# Side-chain recognition between a minibinder and CheD

The target is a bacterial protein, the probable chemoreceptor glutamine deamidase CheD. Its site is made of loops and helical segments, with a short stretch of strand, and mixes hydrophobic side chains with charged ones. An 88-residue minibinder meets it mainly through its first two helices.

Target sequence: MDEVVRIGIAEYAVSQKPIILRTAGLGSCVGVIIYDQERGLSSMAHVMLPDSTISRNIALEIGKFADTAVVELARRLRQSGAIRLRAKIAGGAQMFQFKYEHESMRIGERNIAAVKLALRKANVPLVAEDVGGTNGRTIEFHSQTGRLVIRTVNVGTLEI

Starting binder sequence: MIFNGFYELVKNAEGLDTEEERENFIDLLFFILKKLEKDAKTKEDLAQFKLGQAFVAKTDANKSKEAFEKEKKEFVKNYEKLEKEFSQ

A model of the two together, with the target as the first chain:
Amino acid sequence: MDEVVRIGIAEYAVSQKPIILRTAGLGSCVGVIIYDQERGLSSMAHVMLPDSTISRNIALEIGKFADTAVVELARRLRQSGAIRLRAKIAGGAQMFQFKYEHESMRIGERNIAAVKLALRKANVPLVAEDVGGTNGRTIEFHSQTGRLVIRTVNVGTLEI
Amino acid sequence: MIFNGFYELVKNAEGLDTEEERENFIDLLFFILKKLEKDAKTKEDLAQFKLGQAFVAKTDANKSKEAFEKEKKEFVKNYEKLEKEFSQ
Repeated sequence: MDEVVRIGIAEYAVSQKPIILRTAGLGSCVGVIIYDQERGLSSMAHVMLPDSTISRNIALEIGKFADTAVVELARRLRQSGAIRLRAKIAGGAQMFQFKYEHESMRIGERNIAAVKLALRKANVPLVAEDVGGTNGRTIEFHSQTGRLVIRTVNVGTLEI
Repeated sequence: MIFNGFYELVKNAEGLDTEEERENFIDLLFFILKKLEKDAKTKEDLAQFKLGQAFVAKTDANKSKEAFEKEKKEFVKNYEKLEKEFSQ
């Protein structure tokens, strides 16, 4: 049974061993997985906000923002010898419906777009996704199989 | 009306039992405020922005649950009072 490591909101983890990376509470946040299955390298970030423009200390908040988290995950895995990185993402739901919603309130959509942009810039192919909707998600990435298990409130379980 | 979503987020904020939860929530509100600031044009918008800015600044300066709940009550009260003033 692989060790389960829980990643909190705005946090990230990188692993060089067989592991299950788990995060819950993905409303508008996006869970980002970057991995190299052949080399047994995996990582997960629980991205909360699209860009680091509001950060006063990025070193303490690397996992919080799409732009810094994706760069750091890819950097750490490549430093560990990764050659063939892949990404999977989940989350980015719109949790609230506001009567007069300014576009700035569509945090989920903005997070999804920012993560995808950061992955493209990092040359990490996005190979699977389960994003958007209106329901919260809990996810587990299984490093040995490369599968992402997604539990969506009121919907059920999906594996990608 | 562009601040209605911000107001609803603050008004309906519950739980947030750890300092980390409050920090993350405050960062979300700050991000939203910076985006809303660009489109705040009416006198009501600017007054609402100032209320939101004060809330974020005060709760960022003192992240205790007690301070957060106090500032939330004050923000909700003042925002609703402001809306009444501008609707008449």

All structures and binding outcomes here come from prediction rather than experiment. Each variant is compared with the parent sequence, the best design up to that point, and edits always refer to binder residues.

## Helix 2 and its flanks

Phe30Tyr adds a hydroxyl to a helix 2 ring that rests on target Ile54. The variant scores level with the parent sequence, and Phe30 stays. Tyrosine makes the same contact, suggesting that the hydroxyl adds little.

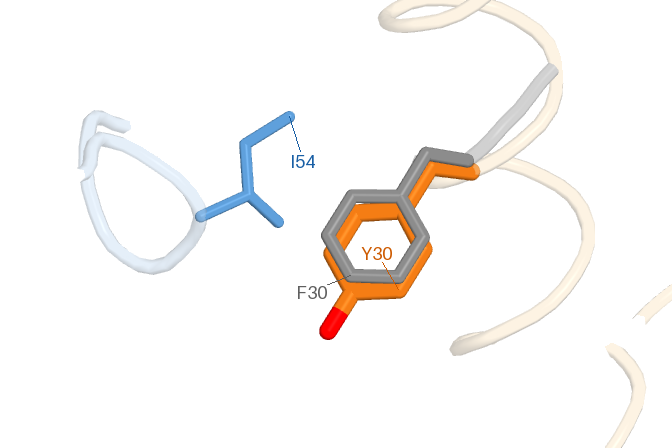
Phe30Tyr beside target Ile54, with the old side chain gray, the new one orange and target residues blue. Here and below, any dashes link polar atoms that lie close in one sampled model; the text goes by what most predictions agree on, which may be fewer bonds.

Asn12Arg/Phe31Tyr changes a helix 1 residue with no steady partner and a helix 2 ring lying against target Leu49, Pro50, Ile54 and Ile107. The modelled interface improves greatly, and both edits enter the parent sequence. Arg12 reaches target Phe98, while Tyr31 exchanges Ile54 for target Arg110. Each pairs an arginine with an aromatic ring, often a favorable arrangement, but their contributions cannot be separated here.

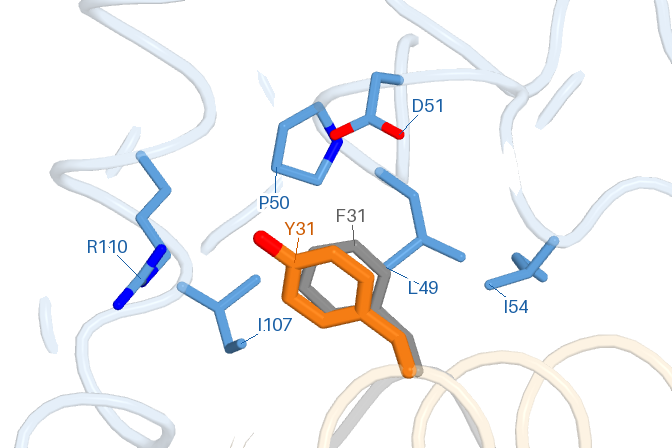
Phe31Tyr among target Leu49, Pro50, Asp51, Ile54, Ile107 and Arg110.

Asp27Val/Phe30Leu replaces two residues touching target Ile54; Asp27 also forms salt bridges with target Arg56 and Lys64, near Glu61. The variant is predicted to bind worse and is set aside. Val27 meets target Met48, and Leu30 only grazes Ile54. Lost charge pairing, reduced packing or both may be responsible.

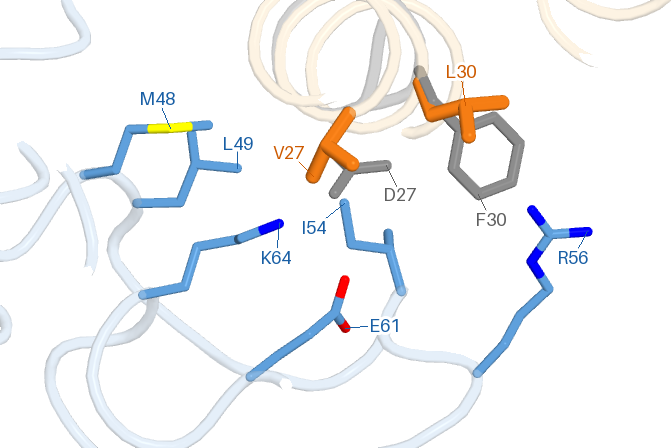
Asp27Val/Phe30Leu with target Met48, Ile54, Arg56, Glu61 and Lys64.

Arg12Met/Ile32Met alters the residues lying on target Phe98 and Met105, respectively. It scores far below the parent sequence. The binder has no reliable placement, so contacts cannot show which edit is at fault.

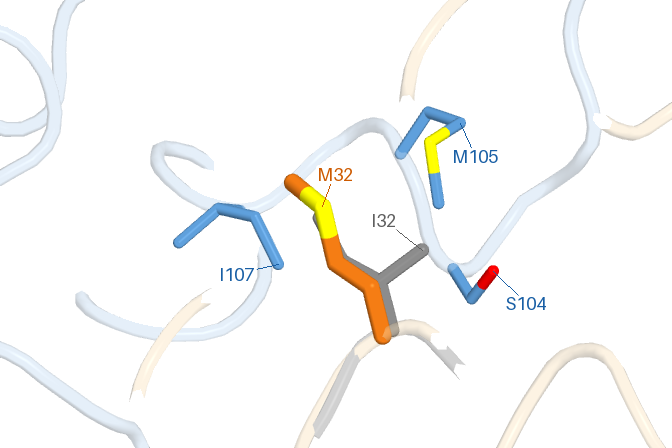
Ile32Met near target Ser104, Met105 and Ile107.

Leu36Phe/Asp60Asn enlarges a helix 2 residue against target His102 and neutralizes a helix 3 acid paired with target Arg56. The modelled interface deteriorates sharply. Phe36 keeps His102 and adds target Met105, but Asn60 scarcely reaches Arg56, and binder Asp27 leaves target Ile54. The missing salt bridge and the added bulk are both plausible causes.

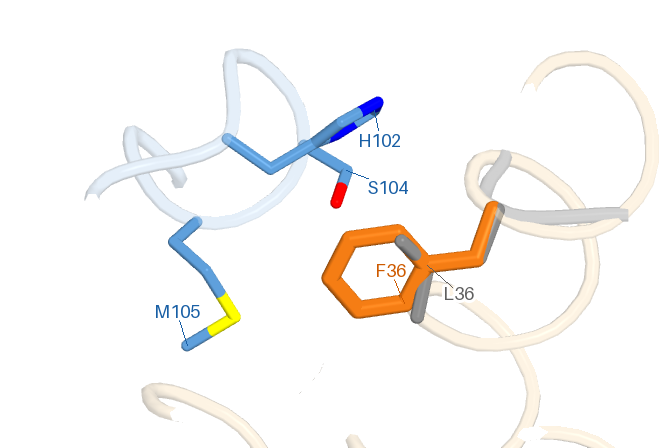
Leu36Phe beside target His102, Ser104 and Met105.

## The phenylalanine loop and the surface around target Ile107

Arg12Phe puts a ring in place of the arginine on target Phe98. The variant is far inferior by the score. Phe12 finds no lasting partner, and binder Leu9 loses target Phe96. The rigid ring may be unable to follow the path of the flexible arginine.

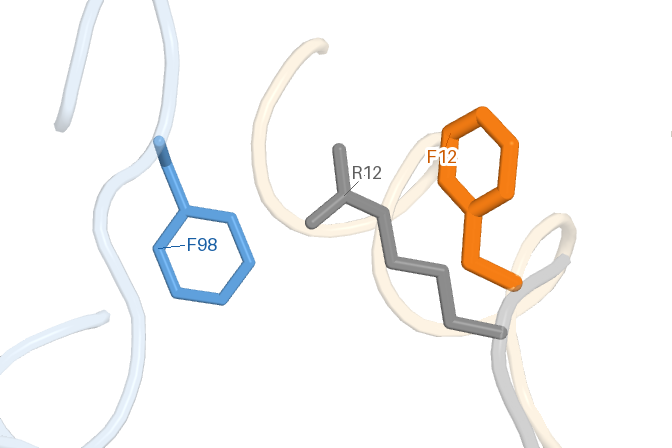
Arg12Phe with target Phe98.

Leu9Ile moves the branch point of a helix 1 side chain touching target Phe96 and Met105. It scores below the parent sequence. Ile9 retains both and adds target Phe98, so the contacts do not explain the decline; isoleucine's lower helix propensity might contribute.

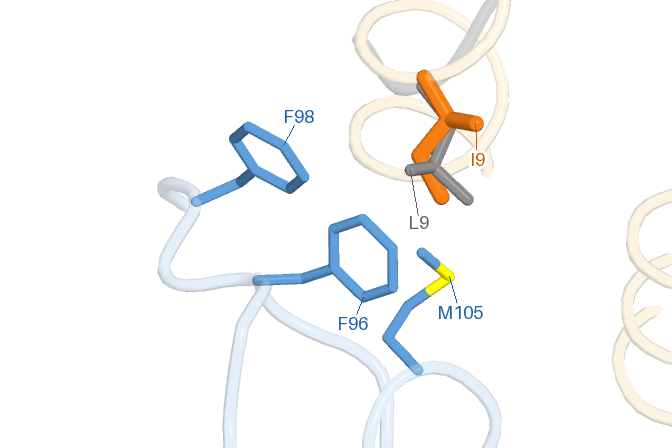
Leu9Ile among target Phe96, Phe98 and Met105.

Leu28Phe enlarges the helix 2 residue seated on target Ile107. Predicted binding is much worse. Phe28 still meets Ile107, and binder Tyr31 gains a hydrogen bond to target Asp51. However, binder Asp27, Tyr31 and Lys35 lose their packing with target Ile54, Arg110 and Ser104, respectively, as though the ring displaces the helix.

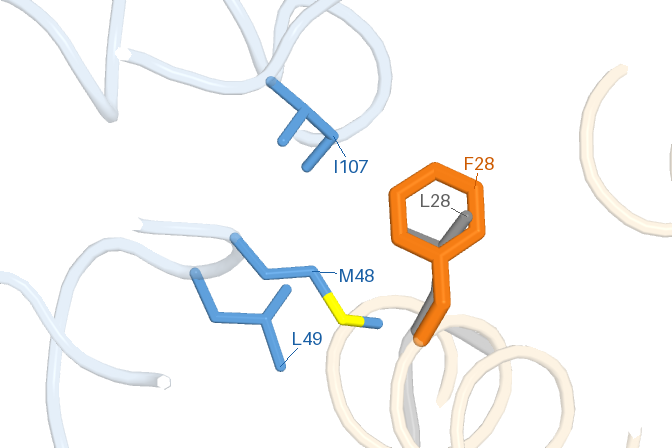
Leu28Phe near target Met48, Leu49 and Ile107.

Ile2Arg/Leu9Arg introduces charge where the N-terminal loop touches target His102 and helix 1 touches target Phe96 and Met105. The variant scores far below the parent sequence, with no dependable bound arrangement. Burying a charge among nonpolar groups is a likely cost, although neither edit is tested alone.

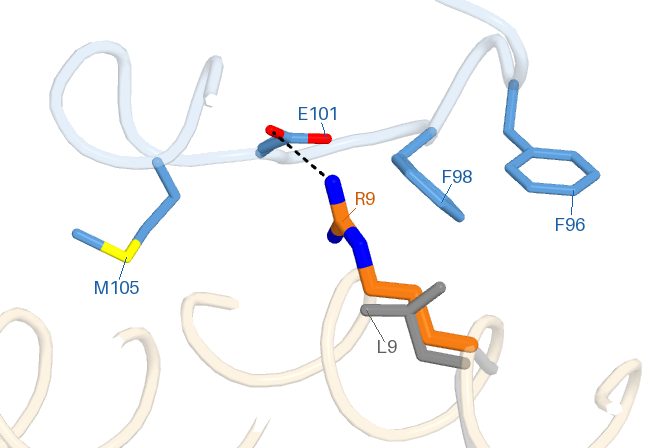
Leu9Arg with target Phe96, Phe98, Glu101 and Met105.

Arg12Leu substitutes a shorter, nonpolar chain for the arginine against target Phe98. It is inferior by the score. Leu12 holds no steady contact, and binder Tyr31 slips off target Arg110; either loss could account for the result.

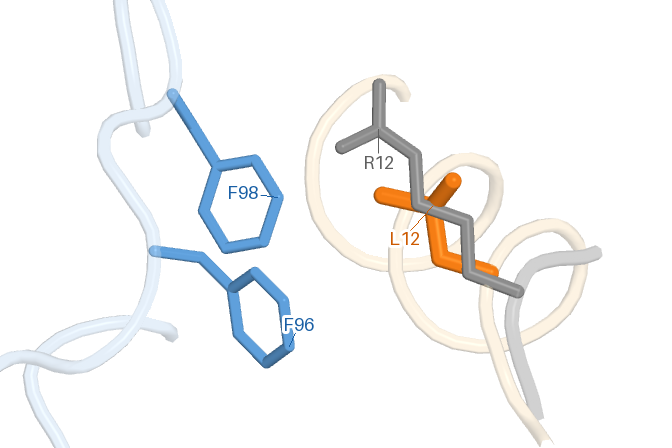
Arg12Leu near target Phe96 and Phe98.

Arg12Ile places leucine's isomer at the same contact with target Phe98. The score is essentially unchanged, and Arg12 remains. Ile12 lies against both target Phe96 and Phe98, which suggests that reaching this loop matters more than carrying a charge.

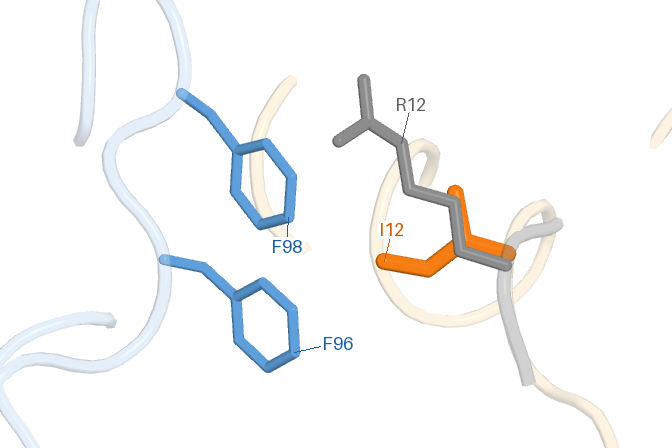
Arg12Ile near target Phe96 and Phe98.

Leu28Trp brings a fused ring system to the contact with target Ile107. The variant is predicted to bind far worse, and its position on the target is uncertain. Together with Leu28Phe, this points to a space too tight for aromatic rings.

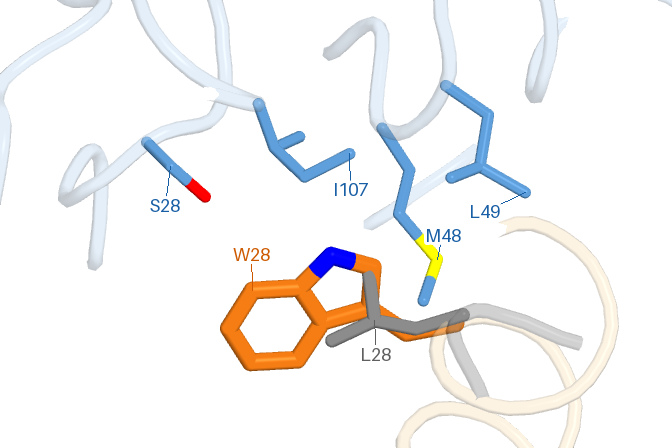
Leu28Trp among target Ser28, Met48, Leu49 and Ile107.

Leu9Ser makes the residue on target Phe96 and Met105 small and polar. It is greatly inferior by the score, and no convincing complex emerges. Serine probably cannot cover the hydrophobic patch that leucine fits.

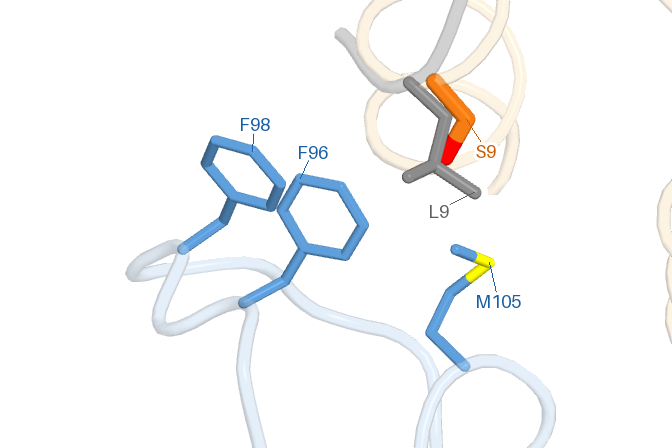
Leu9Ser with target Phe96, Phe98 and Met105.

## The rim of the interface

Asn24Phe replaces a helix 2 amide that rests on target Met48 and hydrogen-bonds to target Lys64. The modelled interface deteriorates markedly. Phe24 touches target Ile9, Cys29 and Met48, and binder Tyr31 gains hydrogen bonds to target Asp51 and Arg110. The lost Lys64 bond and altered packing along the helix may outweigh these additions.

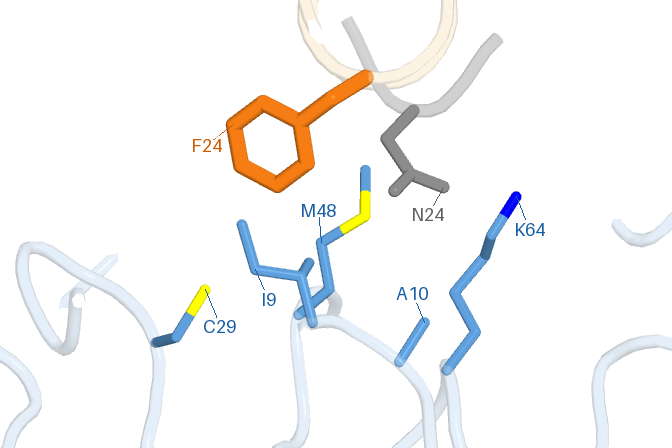
Asn24Phe among target Ile9, Ala10, Cys29, Met48 and Lys64.

Lys34Phe changes a helix 2 lysine lying along target Ile54. The variant scores far below the parent sequence and cannot be placed with confidence. No contacts are available to explain this, though lysine may suit the spot by offering a nonpolar stem with a water-facing tip.

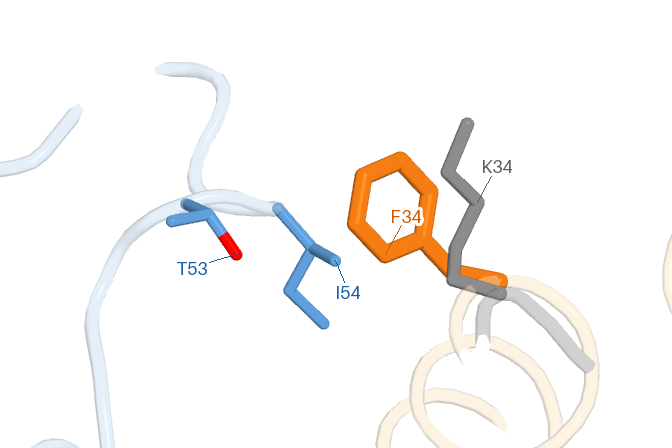
Lys34Phe beside target Thr53 and Ile54.

Glu23Asp shortens a helix 2 acid that has no consistent target partner. The variant is predicted to bind better and becomes the parent sequence. Asp23 forms a salt bridge and a backbone hydrogen bond with target Arg56. Binder Ile26 and Phe30 also close on Arg56, and Phe30 meets target Ser55, while binder Asp27 gives up target Ile54. The shorter acid plausibly holds this target loop against the helix.

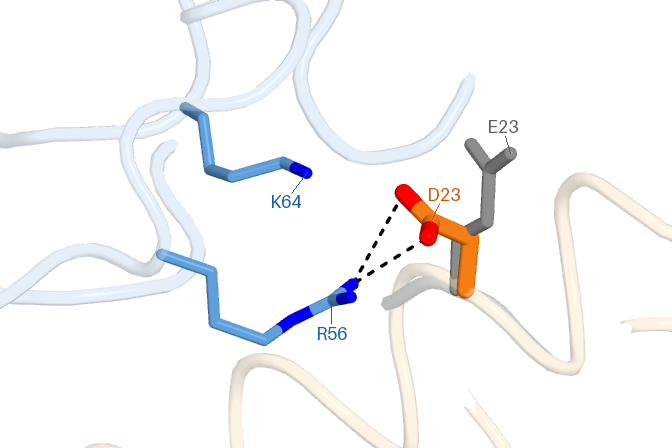
Glu23Asp with target Arg56 and Lys64.

Ile2His puts a polar ring at the binder loop's contact with target His102. The result is far inferior by the score. His2 only brushes His102, and binder Lys35 shifts from target Arg110 to Ile54. Isoleucine's nonpolar packing appears to help anchor this edge.

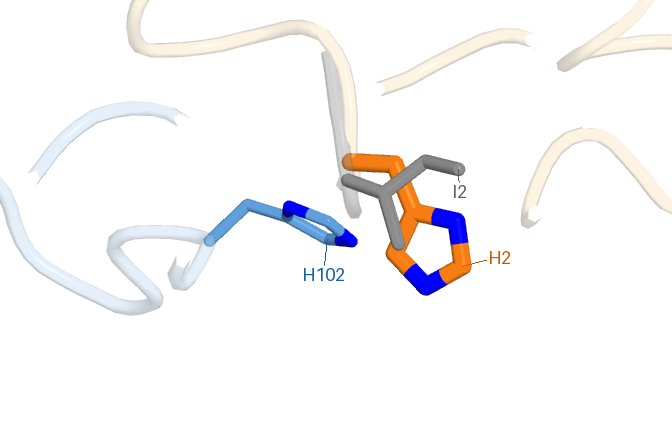
Ile2His beside target His102.

Glu20Lys reverses the charge of a helix 2 residue close to target Glu11 and Glu61. The variant is superior by the score, and the edit is kept. Lys20 forms a salt bridge with Glu11, so the gain probably comes from turning repulsion into attraction.

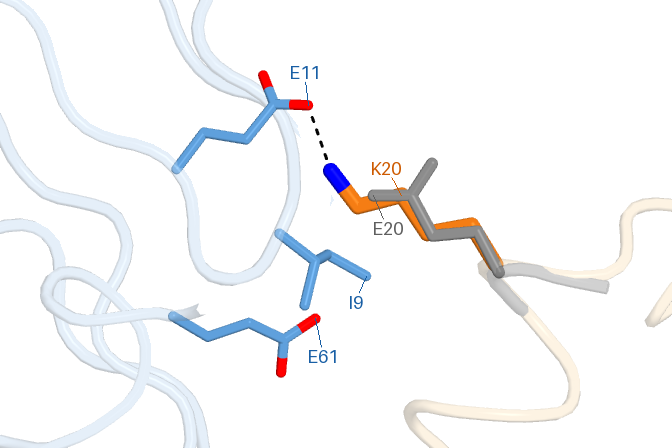
Glu20Lys near target Ile9, Glu11 and Glu61.

## The interface as a whole

The best design of the series carries Asn12Arg/Glu20Lys/Glu23Asp/Phe31Tyr. It scores far above the starting design, and its interface is predicted with confidence.

Final binder sequence: MIFNGFYELVKRAEGLDTEKERDNFIDLLFYILKKLEKDAKTKEDLAQFKLGQAFVAKTDANKSKEAFEKEKKEFVKNYEKLEKEFSQ

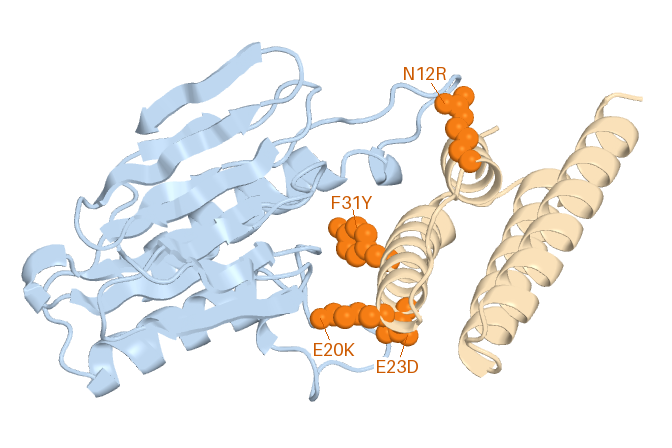
The final complex, with the target pale blue, the binder pale orange and side chains that differ from the start as orange spheres.

The predictions favor a closely fitted hydrophobic center: binder Leu28 on target Ile107, Ile32 on target Met105 and Ile107, and Leu9 on target Phe98 and Met105. Binder Tyr31 spans target Leu49, Pro50, Ile54 and Ile107 and hydrogen-bonds to Arg110, although its own contribution is never isolated. Around this center, the preferred binder residues are isoleucine at position 2, arginine or isoleucine at 12, phenylalanine or tyrosine at 30, and lysine at 34.

At the rim, the predictions favor complementary polar groups. Binder Lys20 faces target Glu11, binder Asp23, Asp27 and Asp60 surround target Arg56, and binder Asn24 and Asp27 engage target Lys64. They disfavor aromatic rings at binder positions 24, 28 and 34, phenylalanine or leucine at 12, histidine at 2 and every tested replacement of Leu9. Removing the acids at 27 or 60 also looks unfavorable, though that evidence comes only from paired edits.